Student: The target is a nuclear transport factor 2 family protein from Gammaproteobacteria: MIRSFFLILLLSLNLSAENNEEALKESLLKFWEARNARDFEKIFFYESKIGAITGSSSGNHFYEDPPPDFESVLDYYSRVESDVTPSNIRIIKLSENVYLTLYYLTGSYTYSSGKVNDEYQARVSNIWLYEDGGFKLYYKNFNNLKKELKPTDIIPYPMD

The starting design is a 66-residue minibinder: SKKLSPETKKTIAELRAMTHPLNNQITATTRLLYKQGGESPALKQKIKTLQEMVETLNQMIRELKQ

This is the structural model for those sequences.
Amino acid sequence: MIRSFFLILLLSLNLSAENNEEALKESLLKFWEARNARDFEKIFFYESKIGAITGSSSGNHFYEDPPPDFESVLDYYSRVESDVTPSNIRIIKLSENVYLTLYYLTGSYTYSSGKVNDEYQARVSNIWLYEDGGFKLYYKNFNNLKKELKPTDIIPYPMD
Amino acid sequence: SKKLSPETKKTIAELRAMTHPLNNQITATTRLLYKQGGESPALKQKIKTLQEMVETLNQMIRELKQ
């Protein structure tokens, strides 16, 4: 009796963890799809209600944003045009409601200056918060890669 | 990528020049939709059409980069 109850509970926890990881992967993919499509309503949906911390690939500092509203999201994300794809997504649960995603982002960006990066390659880390029944972005760190990325080039400890 | 001819690079630049005003219209139309309460079917359809046009152009650019 007691052993069967614990086994059922353990199975339930495992199924919930797998569902959360699949839901988070879907959220990550849909966020970038929304970025590429300039679907600002969906972008806003994925922003955490407590704000954000962003480390841009072009700057030396972290930027802290207050809790977003729709106009701030629209103003911020309209400054760039993206056509990028995430790949090699790793998901790490840090706590009950906090997840880390590690992935590569490749494609193209056009900046408000008119500058185009047709060979955009970044190593990206995000912290996602589980808020109001969904995964929301809080931490976004982008590091430029110096060479063309291939799916087989992912190395946990790069030599260079 | 590094091996793109000057002609191919020019074609990509022309396609991007076509996408820029469409992306600006997506932004402007989204602002109008938001100011109107977010419920206009006509504005939602305009945004969707613009997004499809931009995706078509981006697909053409990606194919030229192969």
């Amino acid at each position: 009796m007691i052993r069967s109850f614990f086994l059922i509970l353990l199975l339930s926890l495992n199924l919930s963890a797998e569902n959360n990881e699949e839901a988070l992967k879907e959220s990550l993919l849909k966020f970038w799809e929304a970025r590429n499509a300039r679907d600002f309503e969906k972008i806003f949906f994925y922003e955490s209600k407590i704000g954000a911390i962003t480390g841009s690939s072009s700057g030396n500092h972290f930027y802290e944003d207050p809790p977003p509203d729709f106009e701030s999201v629209l103003d911020y994300y309209s400054r760039v045009e993206s056509d990028v794809t995430p790949s090699n997504i790793r998901i790490i649960k840090l706590s009950e409601n906090v997840y880390l995603t590690l992935y590569y982002l490749t494609g193209s960006y056009t900046y408000s200056s008119g500058k185009v990066n047709d060979e955009y390659q970044a190593r990206v880390s995000n912290i996602w918060l589980y808020e109001d029944g969904g995964f929301k972005l809080y931490y976004k760190n982008f590091n430029n890669l110096k060479k063309e990325l291939k799916p087989t080039d992912i190395i946990p400890y790069p030599m260079d | 990528s590094k091996k793109l001819s000057p002609e191919t690079k020019k074609t990509i630049a022309e396609l991007r020049a076509m996408t820029h005003p469409l992306n600006n219209q997506i932004t402007a139309t989204t602002r109008l939709l938001y100011k109107q309460g977010g419920e206009s079917p006509a504005l939602k359809q305009k945004i969707k059409t613009l997004q499809e046009m931009v995706e078509t152009l981006n697909q053409m650019i990606r194919e030229l980069k192969q």

How does it sit on the target?

Tutor: Mainly through two helices. On the first, binder R16 reaches target S108 and D118, binder H20 and N23 meet target E81, and binder T27, T30, R31 and Y34 lie along target R38, F40, F70, L74, D75 and S78. On the second, binder Q51 meets target A37, binder N58 and R62 meet target D83, and binder K65 pairs with target D118. All structures and binding effects here are computed predictions, not measurements.

Student: What does Y to H at position 34 do?

Tutor: It is predicted to weaken binding greatly. The tyrosine rests against target F70, whereas the histidine candidate has no reliable placement. The smaller, more polar ring may be a poor partner for phenylalanine. The starting design remains the baseline, the best so far, on which each candidate is built.

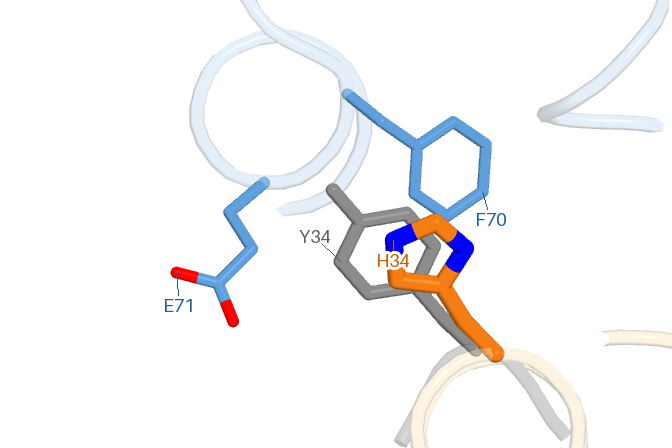
Y to H at position 34, overlaid on the earlier pose near target F70 and E71, with the old side chain gray, the new orange and target residues blue. Each close-up shows one of several predicted models, with close polar atoms joined by dashes; only those that persist from model to model count as bonds in the text.

Student: And R to Y at position 16?

Tutor: This is predicted to weaken binding sharply, so it is dropped. Arginine hydrogen-bonds to target S108 and forms a salt bridge with target D118. Losing that charge pair may matter, but the new pose is too uncertain to show what tyrosine does.

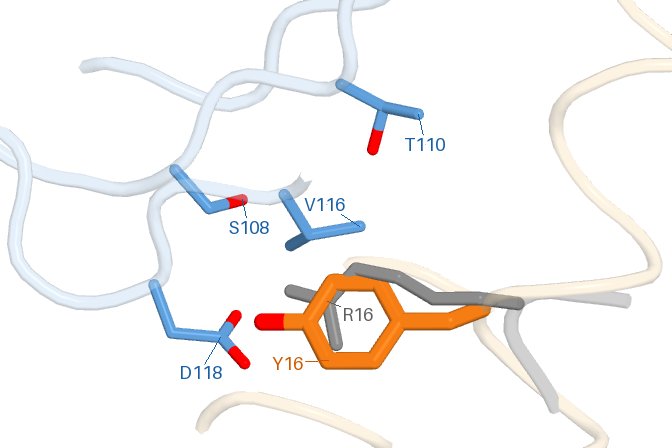
R to Y at position 16, overlaid on the earlier pose near target S108, T110, V116 and D118.

Student: What about R to Y at position 62, on the second helix?

Tutor: That too is predicted to weaken binding greatly. Arginine lies against target D83 and pairs with its negative charge, which neutral tyrosine cannot do. No dependable pose emerges, and arginine stays.

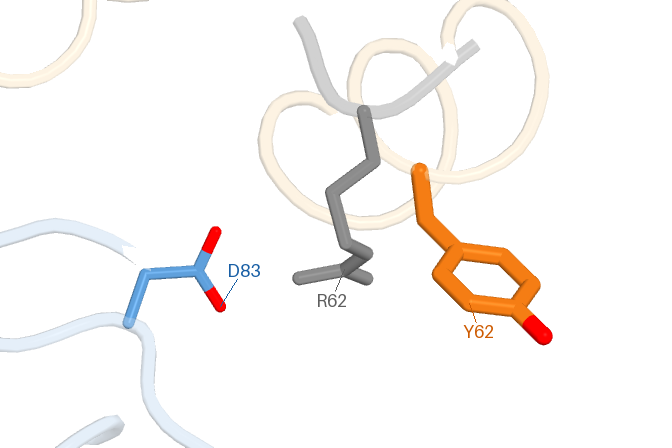
R to Y at position 62, beside target D83.

Student: How does T to S at position 30 fare?

Tutor: Predicted binding is about unchanged, so the baseline stands. Threonine touches target F40, F70 and L74, while serine, a methyl group smaller, keeps only F40. Binder R31 gains a salt bridge to target E71, perhaps offsetting the lost packing.

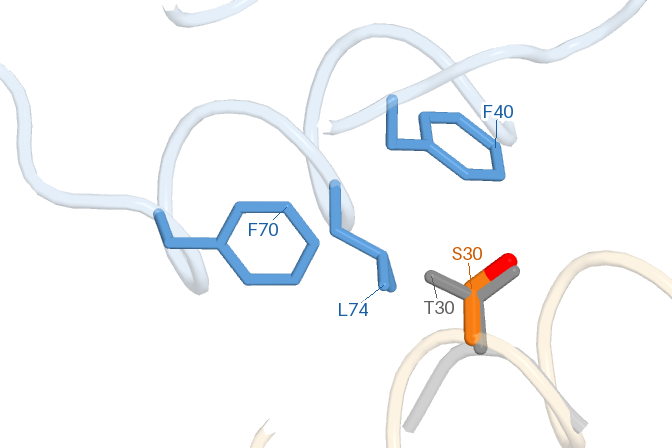
T to S at position 30, with target F40, F70 and L74.

Student: And N to R at position 58?

Tutor: This replacement is predicted to strengthen binding, and it joins the baseline. Arginine keeps asparagine's contact with target D83 and adds hydrogen bonds to the backbone of target N36 and S82. Its longer reach probably explains the gain, although binder K65 loses a backbone hydrogen bond to target D118.

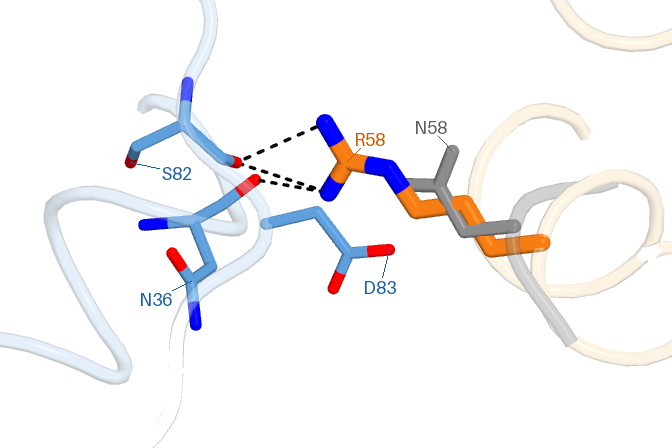
N to R at position 58, with target N36, S82 and D83.

Student: What happens with R to V at position 16?

Tutor: Binding is predicted to weaken, so valine is left out. Arginine engages target S108, V116 and D118, while valine only grazes V116. It seems too short for this site and has no polar group to offer.

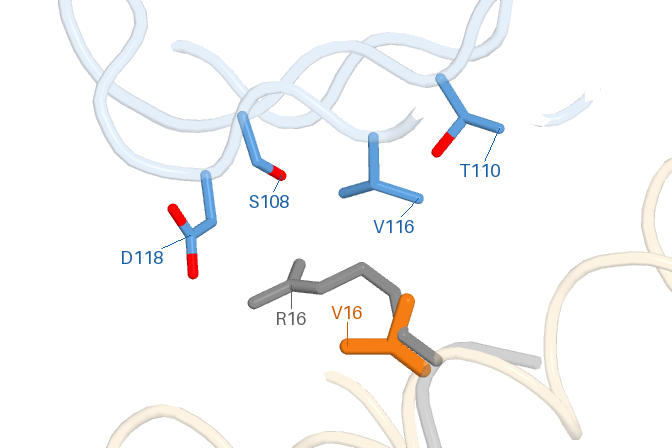
R to V at position 16, with target S108, T110, V116 and D118.

Student: How about T to I at position 30?

Tutor: It is predicted to weaken binding and is not kept. Both side chains touch target F40, F70 and L74, but binder N23 loses its backbone hydrogen bond to target R38. The extra bulk may nudge the helix, even though a hydrophobic residue looks suited to this patch.

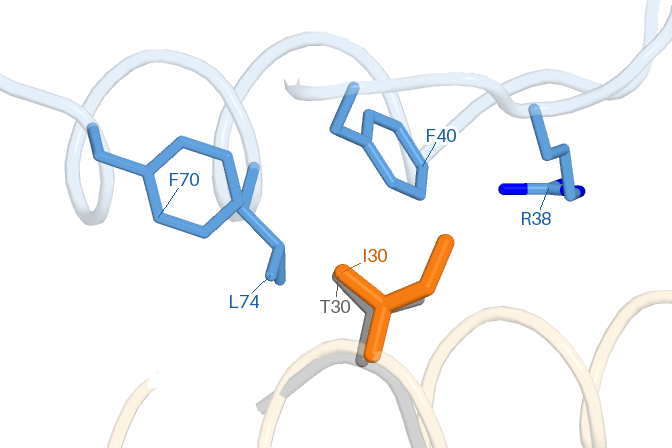
T to I at position 30, with target R38, F40, F70 and L74.

Student: Suppose a candidate combines N to Y at position 23 with T to V at position 27?

Tutor: Together they are predicted to weaken binding, and neither is retained. Tyrosine still lies against target R38 and E81 but trades asparagine's hydrogen bonds with them for one to the backbone of target N36. Valine, lacking threonine's hydroxyl, loses a hydrogen bond to target R38 and contact with target L74. The lost polar bonds are a plausible cause, but neither replacement can be singled out.

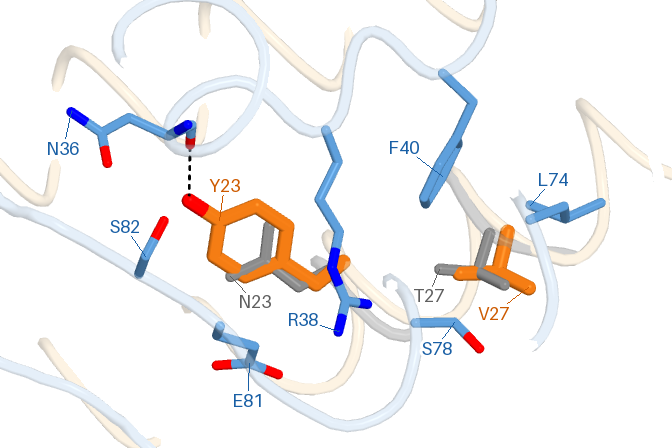
N to Y at position 23 and T to V at position 27, with target residues including N36, R38, F40 and E81.

Student: What does T to S at position 30 do on the current baseline?

Tutor: Here it is predicted to strengthen binding, and serine is carried forward. Its contacts again shrink to target F40, but now binder Y34 gains packing against target E71, and binder Q51 against target A37. With binder R58 present, a smaller residue may let the neighbors settle closer.

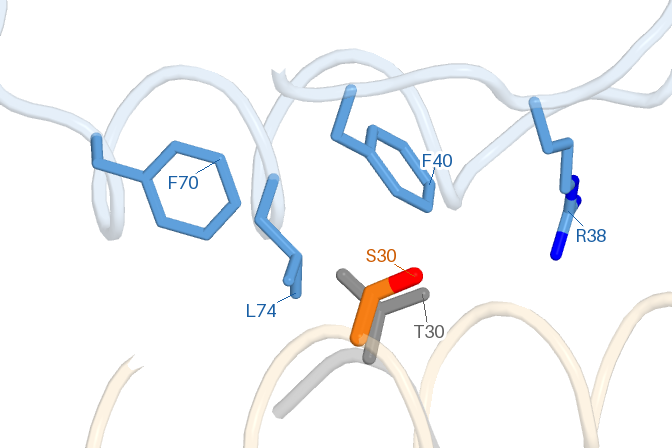
T to S at position 30, with target R38, F40, F70 and L74.

Student: And N to D at position 23?

Tutor: The replacement is predicted to weaken binding, so asparagine stays. Aspartate still touches target R38 and E81 but loses the hydrogen bonds to both. It also puts a negative charge beside that glutamate, which probably repels it.

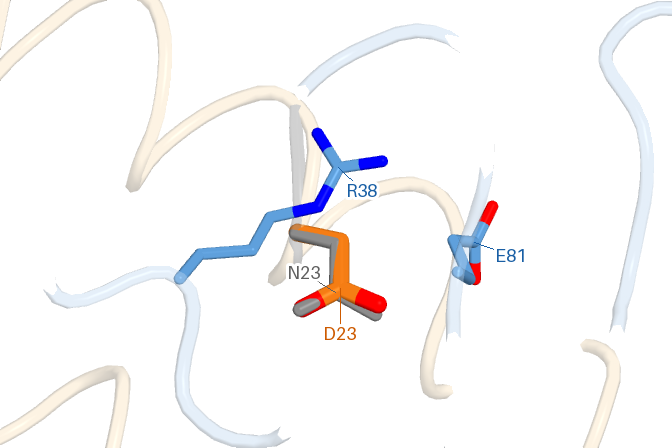
N to D at position 23, with target R38 and E81.

Student: What about L to I at position 15?

Tutor: Predicted binding holds roughly level, and the baseline keeps leucine. Neither residue makes lasting contact with the target from this spot on the first helix.

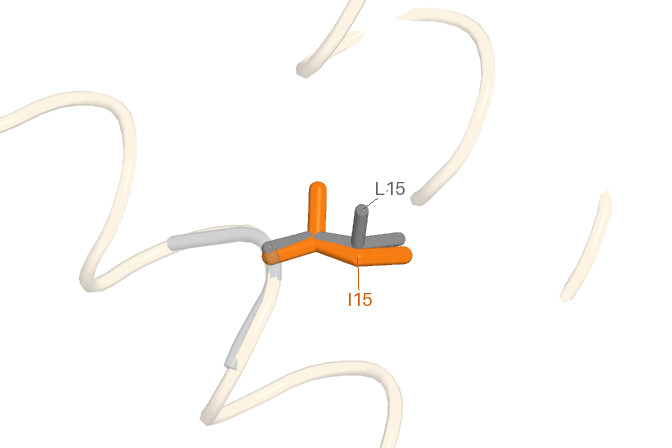
L to I at position 15, with no target residue near enough to draw.

Student: How does Y to R at position 34 turn out?

Tutor: It is predicted to weaken binding severely and is discarded. Tyrosine lies against target F70 and E71, while arginine keeps F70 and forms a salt bridge with target E41. Taken with the histidine result, this suggests the site prefers a broad aromatic ring, even over a new charge pair.

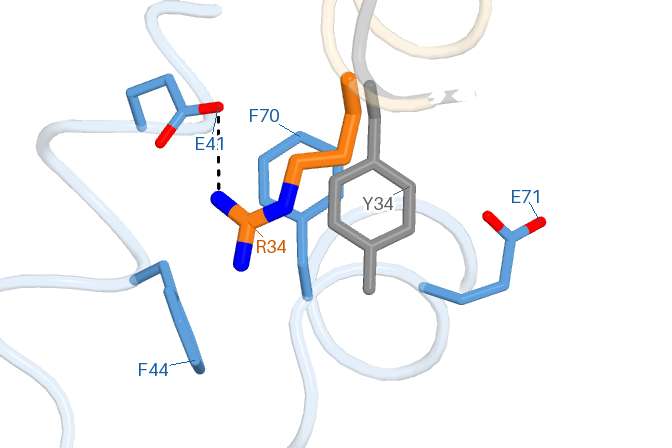
Y to R at position 34, with target E41, F44, F70 and E71.

Student: And H to R at position 20?

Tutor: Binding is predicted to stay much the same, so histidine remains. Its hydrogen bond to target E81 and packing against target E81 and T110 give way to a salt bridge with that glutamate and a hydrogen bond to the backbone of target S112. It looks like an even trade.

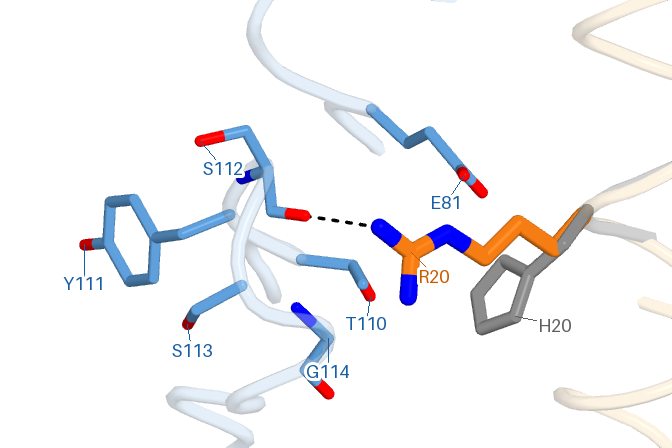
H to R at position 20, with target residues including E81, T110 and S112.

Student: What comes of R to Y at position 16 together with N to K at position 24?

Tutor: The pair is predicted to strengthen binding, and both enter the baseline. Tyrosine replaces the salt bridge to target D118 with a hydrogen bond and spreads across target S108, V116 and D118. Binder position 24 merely brushes the target, at R38 before and S112 after. Binder H20 gains contacts with target S112 and G114, while binder I26 and Q51 lose some packing. This candidate alone cannot divide the credit between the replacements.

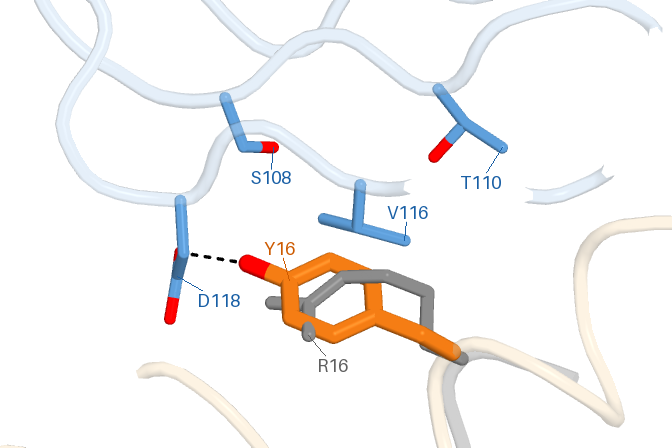
R to Y at position 16, with target S108, T110, V116 and D118.

Student: What about Y to R at position 16, keeping binder K24?

Tutor: That is predicted to weaken binding, so tyrosine stays. The salt bridge to target D118 returns, but packing narrows to target V116, and binder H20 loses its hold on target S112 and G114. Tyrosine therefore helps here, despite faring badly in the starting design. The contacts do not reveal which of binder K24, S30 and R58 makes the difference.

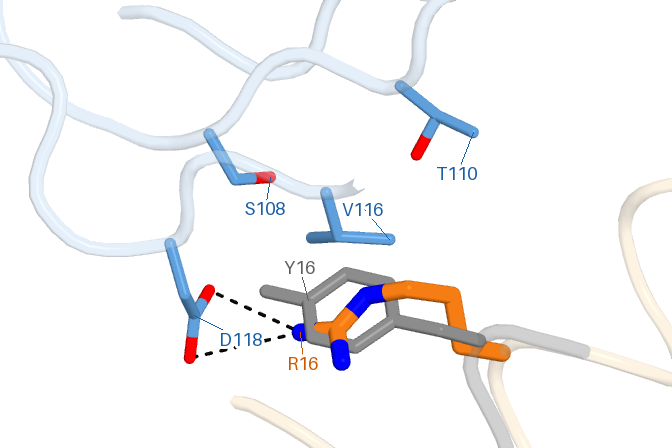
Y to R at position 16, with target S108, T110, V116 and D118.

Student: And R to N at position 31 with K to N at position 65?

Tutor: This candidate is predicted to weaken binding greatly, leaving the baseline as it is. Binder position 31 still touches target L74 but loses salt bridges to target E71 and D75, and binder position 65 lets go of target D118. Removing positive charges that face these acids is the likely cost, though each replacement's share is unknown.

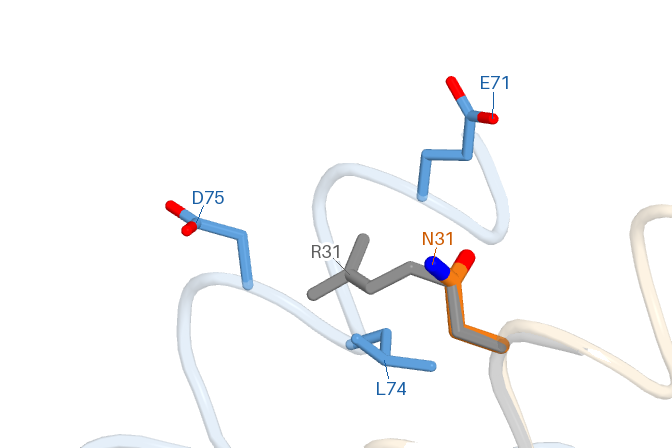
R to N at position 31, with target E71, L74 and D75.

Student: Which design is best overall?

Tutor: The one carrying R to Y at position 16, N to K at position 24, T to S at position 30 and N to R at position 58. Together they are predicted to strengthen binding greatly over the start, with a confidently modelled interface: SKKLSPETKKTIAELYAMTHPLNKQITATSRLLYKQGGESPALKQKIKTLQEMVETLRQMIRELKQ

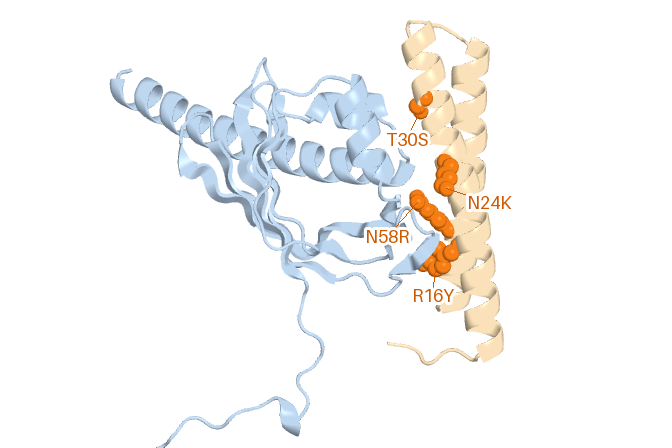
The final complex, with the target pale blue, the binder pale orange and side chains that differ from the start as orange spheres.

Student: So what does this target want from a binder?

Tutor: The predictions favor long, positive side chains facing its acids: binder R31 at target E71 and D75, binder R62 at target D83, and binder K65 at target D118, with binder R58 reaching the target backbone. They favor tyrosine at binder position 34 against target F70, and at position 16 against target V116 and D118, though the latter helps only in the later background. Between these, neutral hydrogen-bonding residues at binder positions 23 and 27 suit target R38 and E81. Binder position 20 accepts histidine or arginine, and position 30 prefers small serine once R58 is present.

They disfavor an acid beside target E81, and stripping the binder of its charge at position 62 or at 31 and 65 together. They also argue against valine at binder position 16, isoleucine at 30, and histidine or arginine at 34.